User: The target is a putative redox protein from Ralstonia sp. 25mfcol4.1: MTIQAKWLADSGSSVCELGNGTAQWQADLDAPMGNPAIPNPHDLLDSALAACTTLTLQIYAKRKGYDLQEIHVSVAHEETPGSYKLIRHIALRGELAPNVREDLLRVANKCPVHKALSAQITIDTTLASEFQ

The starting antibody Fv is: VH: QVQLQQSDAELVKPGASVKISCKASGYTFTSKFFHWVKQKPEQGLEWIGYIYLSNGIAKYNEKFKGKATLTADKSSSTAYMQLNSLTSEDSAVYFCKMGAYKYWGQGTTLTVSS VL: DIVMTQSQKFMSTSLGNRVSVTCKASQNVYNNLAWFQQKPGQSPKTLIYSATKRQSGVPDRFTGSGSGTDFTLTINNVQSEDLAEYFCQQLLVFPQTFGGGTKLEIK

The predicted pose of the binder on its target:
Amino acid sequence: MTIQAKWLADSGSSVCELGNGTAQWQADLDAPMGNPAIPNPHDLLDSALAACTTLTLQIYAKRKGYDLQEIHVSVAHEETPGSYKLIRHIALRGELAPNVREDLLRVANKCPVHKALSAQITIDTTLASEFQ
Amino acid sequence: QVQLQQSDAELVKPGASVKISCKASGYTFTSKFFHWVKQKPEQGLEWIGYIYLSNGIAKYNEKFKGKATLTADKSSSTAYMQLNSLTSEDSAVYFCKMGAYKYWGQGTTLTVSS
Amino acid sequence: DIVMTQSQKFMSTSLGNRVSVTCKASQNVYNNLAWFQQKPGQSPKTLIYSATKRQSGVPDRFTGSGSGTDFTLTINNVQSEDLAEYFCQQLLVFPQTFGGGTKLEIK
Repeated sequence: MTIQAKWLADSGSSVCELGNGTAQWQADLDAPMGNPAIPNPHDLLDSALAACTTLTLQIYAKRKGYDLQEIHVSVAHEETPGSYKLIRHIALRGELAPNVREDLLRVANKCPVHKALSAQITIDTTLASEFQ
Repeated sequence: QVQLQQSDAELVKPGASVKISCKASGYTFTSKFFHWVKQKPEQGLEWIGYIYLSNGIAKYNEKFKGKATLTADKSSSTAYMQLNSLTSEDSAVYFCKMGAYKYWGQGTTLTVSS
Repeated sequence: DIVMTQSQKFMSTSLGNRVSVTCKASQNVYNNLAWFQQKPGQSPKTLIYSATKRQSGVPDRFTGSGSGTDFTLTINNVQSEDLAEYFCQQLLVFPQTFGGGTKLEIK
């Protein structure tokens, strides 16, 4: 699926409409140019890791039969020139032995988005010669 | 093209609340962001906020937080503005507009009088 | 908040003359500025968007110029129907503030 992003100047807002063909969501700038009730692009990036972690852990625990009752994942970032540090904290509730908790941490480190963010990323950009 | 029809003029007592409506009709490619503007003769025009019709997410001018509440009904293409705890300072003409500048409603006169 | 200043509150002119209405922003708004006309007893009507672009149906005697902090609405060949108040509004940051208005009178 391809993510589409659209902005119309005539809206009187800076809101960016996002979609994948079936789902729709929004991004915006930080205040004062945008609406802080709407996620900014860094929120979306951080949320991709938080969501991937949560979804991967729940599926894995179901397959292993672990007593995992609740998952809370928070992701924050620290940015310096040339560096984007993601800080993830994982809280797990349930009857989980220490070796089960270690296994879940190992799996969190292997979730697809974690792997993608840890890889070398290339961005190929083209500018269309005409708007359709 | 697009027409924005606002609810009728209101005469209310101090302390009351009022709900002003703005219904969009007609065809448009413009995003359905409804903006609200207050006009007093001696104070000019003030931007109150916007609401996005599709999901009800709003942005407010801090001056109007607590005074104005914006809501929307997607199925009827109608935006609403509720004004609470009315005082004489709320007596004004209130406009809705769709988008940044393209379509303006006819205005709703609010008179707060004891 | 970005303060939009229209220093000329009232202007008087004669039919056929050229007038310029000015608007100054307290911060750079680039070209994110619109001009509105409001005739007595009516709702505002958009004249100019993006500082210089004329809205559809607006006579070409209305022109917008400027960028950044200093903006001008010029009305060439003033007509009797141009009796109105003219407002600028910046659209870059929230709240999207208006100028105080300039009332044009025709002798």

Where do they meet?

Advisor: Mainly at the target's loops around Asp10–Val15 and Pro32–Ile38, with Glu17 and the strand residue Gln26 also involved. All structures and binding outcomes here are computed, not measured. Numbering is sequential along each chain; antibody residues are marked heavy or light, and unmarked ones are the target's. The parent is the best design so far.

User: In CDR-H1, heavy Ser31 grazes Ser11, and heavy Phe33 rests against Ser11, Ser13 and Val15. What's the binding outcome of heavy S31D+F33W?

Advisor: A predicted reduction, with no reliable pose. The indole may be too bulky, or the added charge unwelcome.

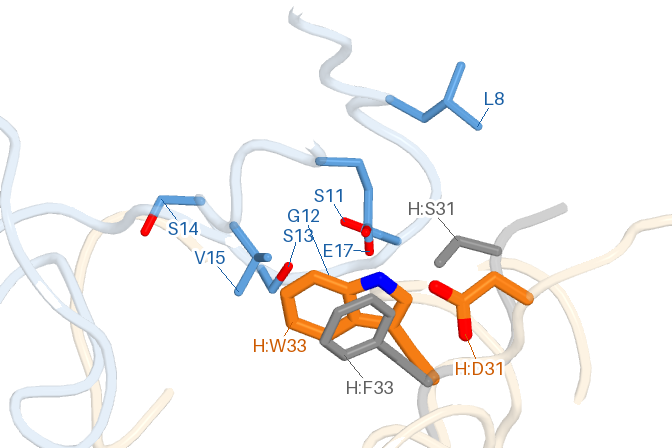
Heavy S31D+F33W overlaid on the parent near Ser11, Ser13 and Val15, with old side chains gray, new ones orange and target residues blue. In every panel, a dashed line is a polar contact in that particular model; only those that persist from model to model count as bonds in the text.

User: Heavy Gly99 in CDR-H3 skims Asp10, Ser11 and Gly12, while heavy Ser31 brushes Ser11. Evaluate heavy S31A+G99P.

Advisor: Predicted affinity decreases, and the placement is uncertain. Proline may forbid a backbone shape that glycine allows.

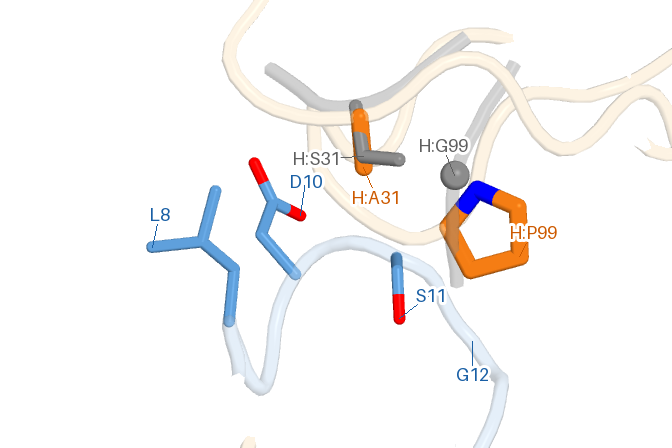
Heavy S31A+G99P overlaid near Asp10, Ser11 and Gly12.

User: Heavy Lys59 in CDR-H2 lies against Asn35. True or false: heavy K59N+G99L, also replacing that glycine, favors binding.

Advisor: False; it is predicted to disfavor binding. The new contacts are unclear, but leucine could crowd the Asp10 loop.

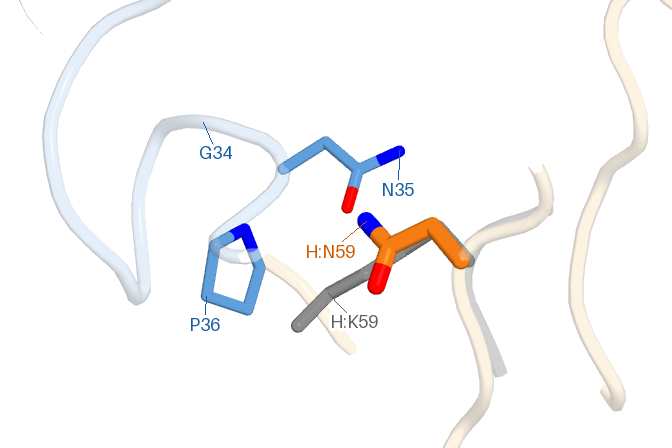
Heavy K59N beside Gly34, Asn35 and Pro36.

User: Heavy Tyr52 hydrogen-bonds to Glu17 and leans on it and Gln26; heavy Tyr101 grazes Asp10. Does heavy Y52W+Y101G gain or lose affinity?

Advisor: It loses affinity in the prediction, with no dependable pose. Tryptophan lacks tyrosine's hydroxyl, and glycine may loosen CDR-H3.

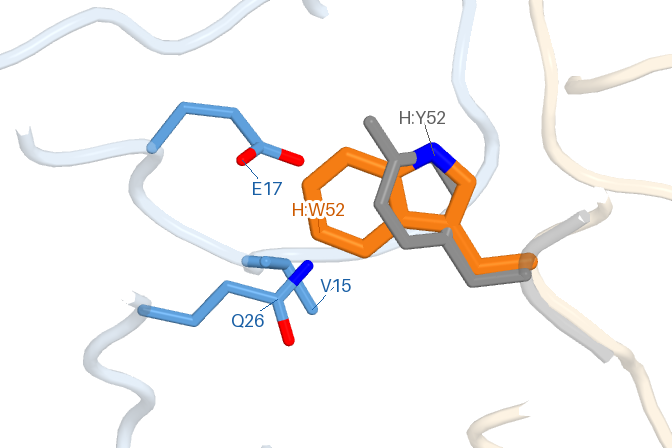
Heavy Y52W overlaid near Val15, Glu17 and Gln26.

User: Heavy Tyr50 hydrogen-bonds to Asn35 and, like heavy Phe33, contacts Ser13. After heavy F33Y+Y50E, how well does the antibody bind?

Advisor: Less well than before, the predictions suggest. The geometry is unresolved, though trading an aromatic ring for a carboxylate could cost packing and bury a charge.

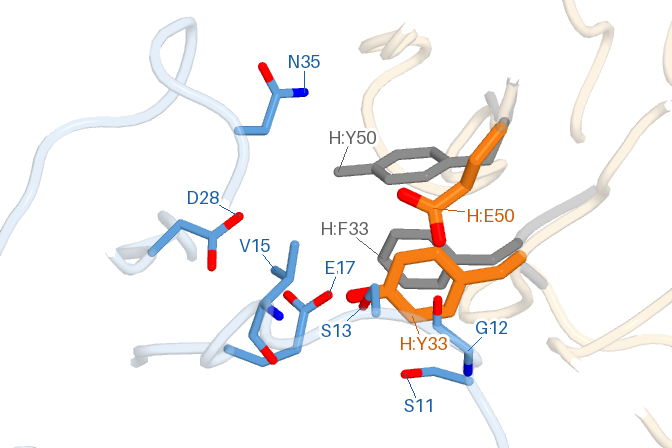
Heavy F33Y+Y50E overlaid near Ser13, Asp28 and Asn35.

User: Heavy Ala100 shares a backbone hydrogen bond with Asp10, and light Leu92 in CDR-L3 meets Met33. Rate heavy A100P + light L92T for affinity.

Advisor: Negative, as modelled, with no clear pose. Proline has no amide hydrogen and might disturb the backbone pairing, while threonine offers methionine less hydrophobic surface.

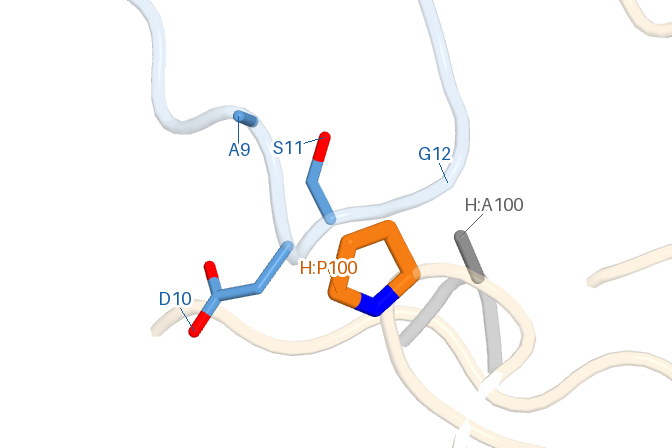
Heavy A100P beside Ala9, Asp10 and Ser11.

User: Heavy S31N+Y101M changes two glancing contacts, with Ser11 and Asp10 respectively. What's the outcome?

Advisor: A reduction in predicted binding. No trustworthy pose emerges, and such faint original contacts don't explain the loss.

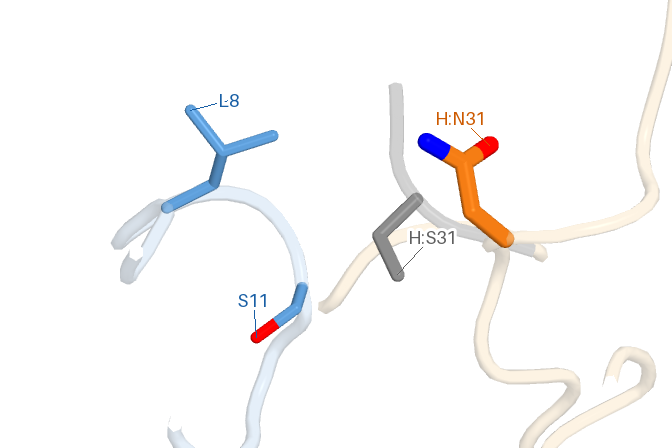
Heavy S31N overlaid near Leu8 and Ser11.

User: Heavy Asn55 hydrogen-bonds to Gln26, and heavy Gly99 borders the Asp10 loop. Evaluate heavy N55D+G99N.

Advisor: Computed affinity decreases, leaving the contacts uncertain. Aspartate loses asparagine's side-chain donor, and the glycine site may lack room for a side chain.

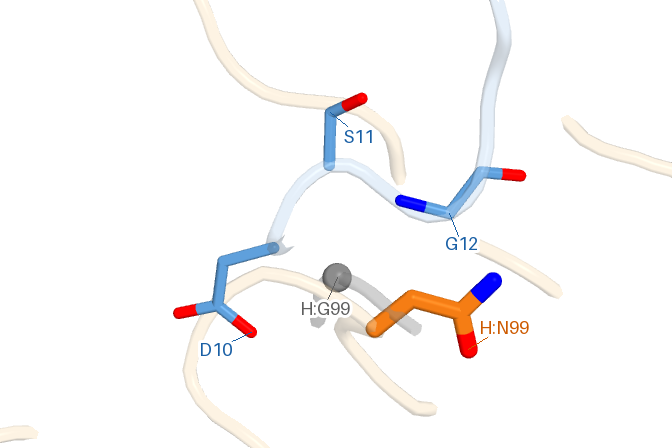
Heavy G99N overlaid near Asp10, Ser11 and Gly12.

User: True or false: heavy N55R+G99Q, at those same contacts, favors binding.

Advisor: False; weaker binding is expected. Without a settled pose, crowding by either longer side chain is only a possibility.

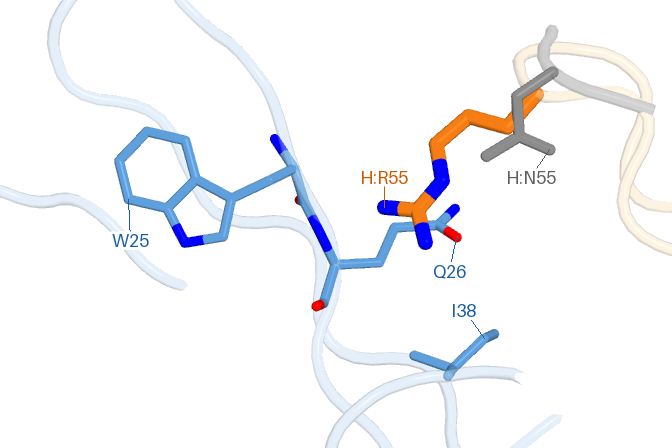
Heavy N55R overlaid near Trp25, Gln26 and Ile38.

User: Heavy Y50D + light L92K replaces the tyrosine at Ser13 and Asn35 and the leucine at Met33. Does this mutant gain or lose affinity?

Advisor: It is predicted to lose affinity, and its docking is unclear. Both new charges may shed water without finding a compensating partner.

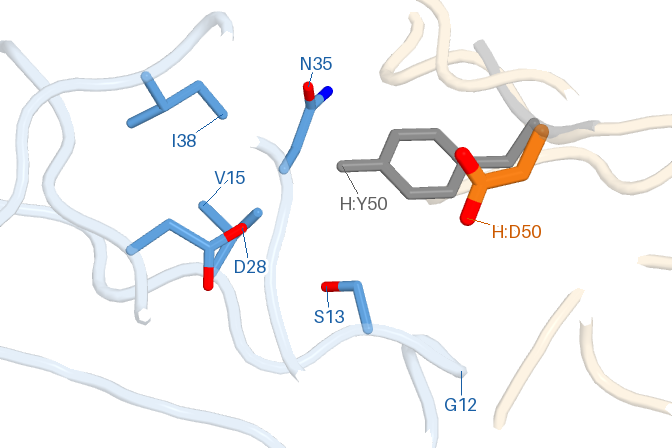
Heavy Y50D overlaid near Ser13, Asp28 and Asn35.

User: Heavy Tyr50 and heavy Lys59 both contact Asn35. How well does heavy Y50S+K59R bind?

Advisor: Probably less well than the parent, by prediction. The arrangement is uncertain, but serine may be too short to reach Asn35.

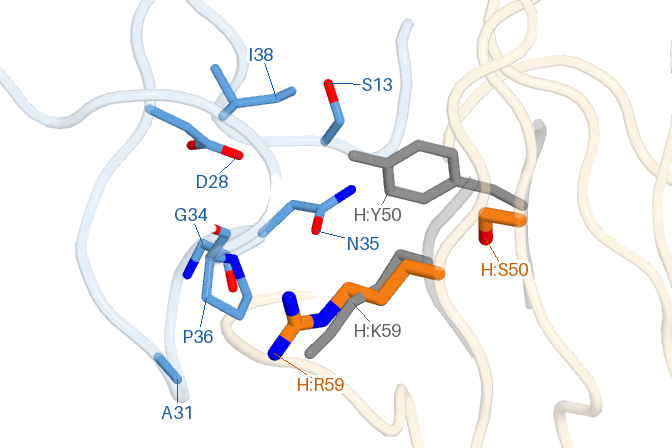
Heavy Y50S+K59R overlaid near Ser13, Asp28 and Asn35.

User: Heavy Phe29 has no steady target contact, unlike heavy Tyr50 at Ser13 and Asn35. Rate heavy F29Y+Y50N.

Advisor: Negative in the prediction, again without a reliable pose. Every smaller polar replacement of heavy Tyr50 accompanies a loss, suggesting that its ring and reach matter, though none is tested alone.

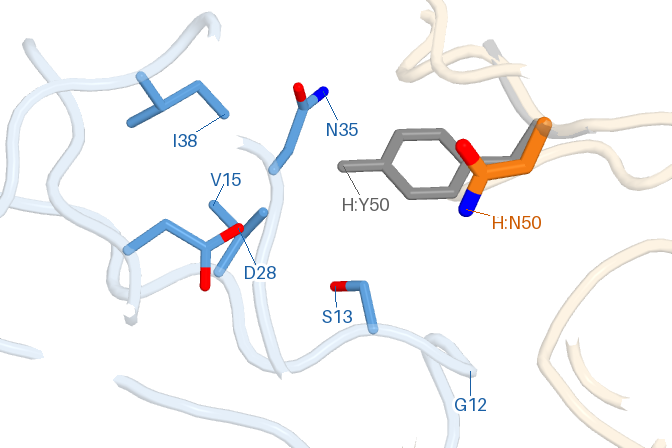
Heavy Y50N overlaid near Ser13, Asp28 and Asn35.

User: Heavy Ala58 hydrogen-bonds through its backbone to Asn35, which heavy Lys59 also touches. What's the outcome of heavy A58R+K59L?

Advisor: A predicted improvement, so this mutant replaces the starting design as parent. Heavy Arg58 keeps the backbone bond, heavy Leu59 rests against Asn35, and heavy Ala100 gains packing with Asp10. Leucine may provide a firmer surface than flexible lysine, but either mutation could be responsible.

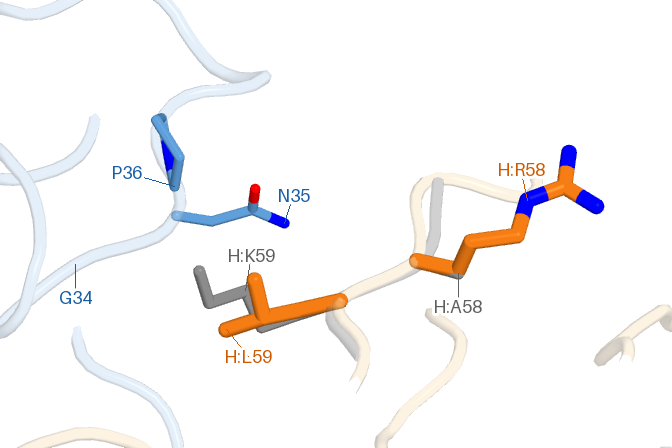
Heavy A58R+K59L beside Gly34, Asn35 and Pro36.

User: In this parent, heavy Tyr52 touches and hydrogen-bonds to Glu17, while light Gln96 bonds to Gly12's backbone. Evaluate heavy Y52Q + light Q96H.

Advisor: Predicted affinity increases greatly, and both mutations join the parent. Heavy Gln52 hydrogen-bonds to Gln26, whereas light His96 only brushes Gly12. Heavy Phe33 now reaches Leu8 and light Phe94 reaches Ser13, although light Leu92 eases off Met33. The slimmer glutamine may let neighboring rings settle closer, but its contribution can't be separated from the histidine's.

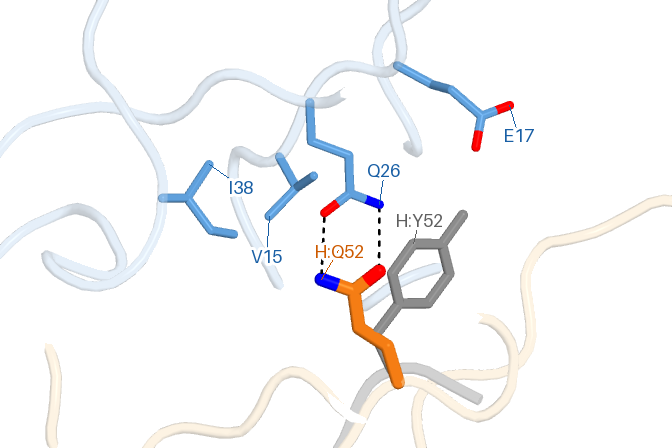
Heavy Y52Q beside Val15, Glu17 and Gln26.

User: Heavy Gln52 bonds to Gln26, and light Leu92 now just grazes Met33. True or false: heavy Q52F + light L92F favors binding.

Advisor: False; it is predicted to disfavor binding strongly. Heavy Phe52 lies against Glu17 and light Phe92 against Met33. The glutamine's bond is gone, as are the contacts of heavy Phe33 with Leu8 and light Phe94 with Ser13. Added aromatic surface apparently can't repay those losses.

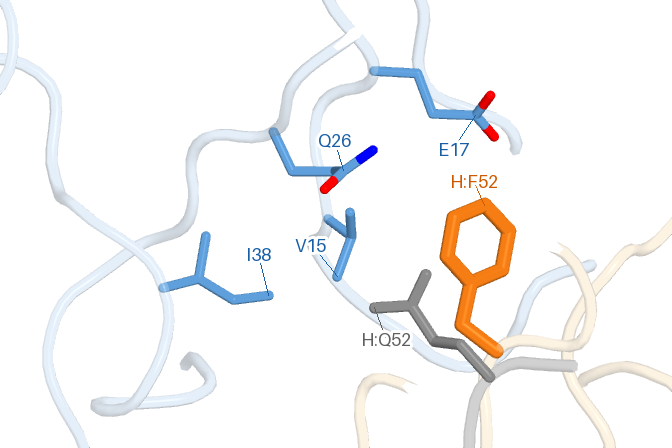
Heavy Q52F beside Val15, Glu17 and Gln26.

User: Heavy Ser31 now touches Leu8 and hydrogen-bonds to Asp10; heavy Phe33 covers Leu8, Ser11, Ser13 and Val15. How well does heavy S31Y+F33H bind?

Advisor: It is expected to bind less well. Heavy Tyr31 meets Glu17 instead. Heavy His33 pairs backbones with Ser11 and hydrogen-bonds to Ser13, which both it and heavy Tyr50 press against, while heavy His35 loses its bond to Ser11's backbone. The new contacts probably don't make up for the lost hydrogen bonds and the hydrophobic cover on Leu8 and Val15.

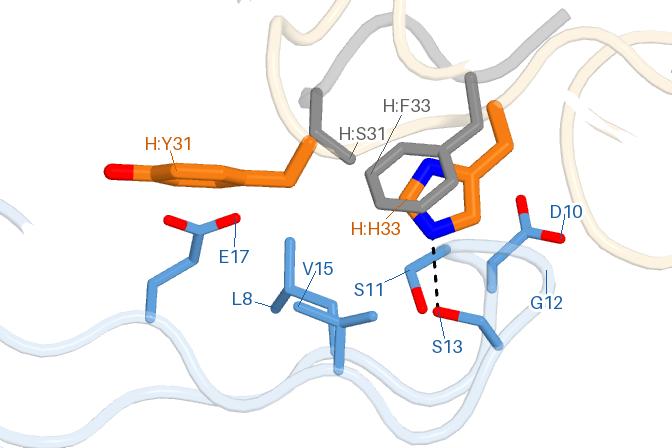
Heavy S31Y+F33H beside Leu8, Asp10, Ser13 and Glu17.

User: Which design is best overall?

Advisor: The one carrying heavy Y52Q+A58R+K59L + light Q96H. It is predicted to bind far better than the start, with moderate confidence in its interface.

Its sequence is: VH: QVQLQQSDAELVKPGASVKISCKASGYTFTSKFFHWVKQKPEQGLEWIGYIQLSNGIRLYNEKFKGKATLTADKSSSTAYMQLNSLTSEDSAVYFCKMGAYKYWGQGTTLTVSS VL: DIVMTQSQKFMSTSLGNRVSVTCKASQNVYNNLAWFQQKPGQSPKTLIYSATKRQSGVPDRFTGSGSGTDFTLTINNVQSEDLAEYFCQQLLVFPHTFGGGTKLEIK

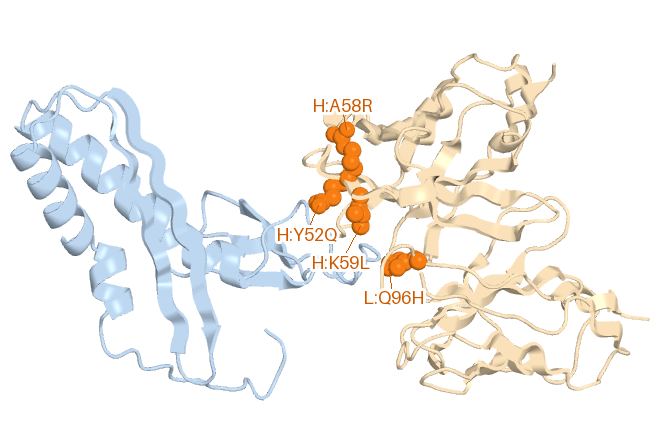
The final complex, with the target pale blue, the antibody pale orange and side chains that differ from the start as orange spheres.

User: What does this target want from a binder?

Advisor: At the Asp10 loop, the predictions favor small hydrogen-bonding residues beside a hydrophobic ring. Heavy Thr30, heavy Ser31 and the backbone of heavy Ala100 hold Asp10, heavy His35 bonds to Ser11's backbone, and heavy Phe33 covers Leu8 and Val15.

At Gln26 they favor neutral amides, heavy Gln52 and heavy Asn55. Asn35 takes hydrogen bonds from heavy Tyr50 and the backbone of heavy Arg58, with heavy Leu59 alongside. Nonpolar side chains line the rest of that loop: heavy Ile57 at Ile38, light Val93 at Pro32, and light Phe94 at Met33 and Gly34.

The predictions discourage enlarging heavy Gly99, putting smaller polar residues at heavy 50, replacing heavy Phe33, restoring a ring at heavy 52, or placing proline at heavy 99 or 100. Since every mutant changes two positions, each single-position preference remains an inference.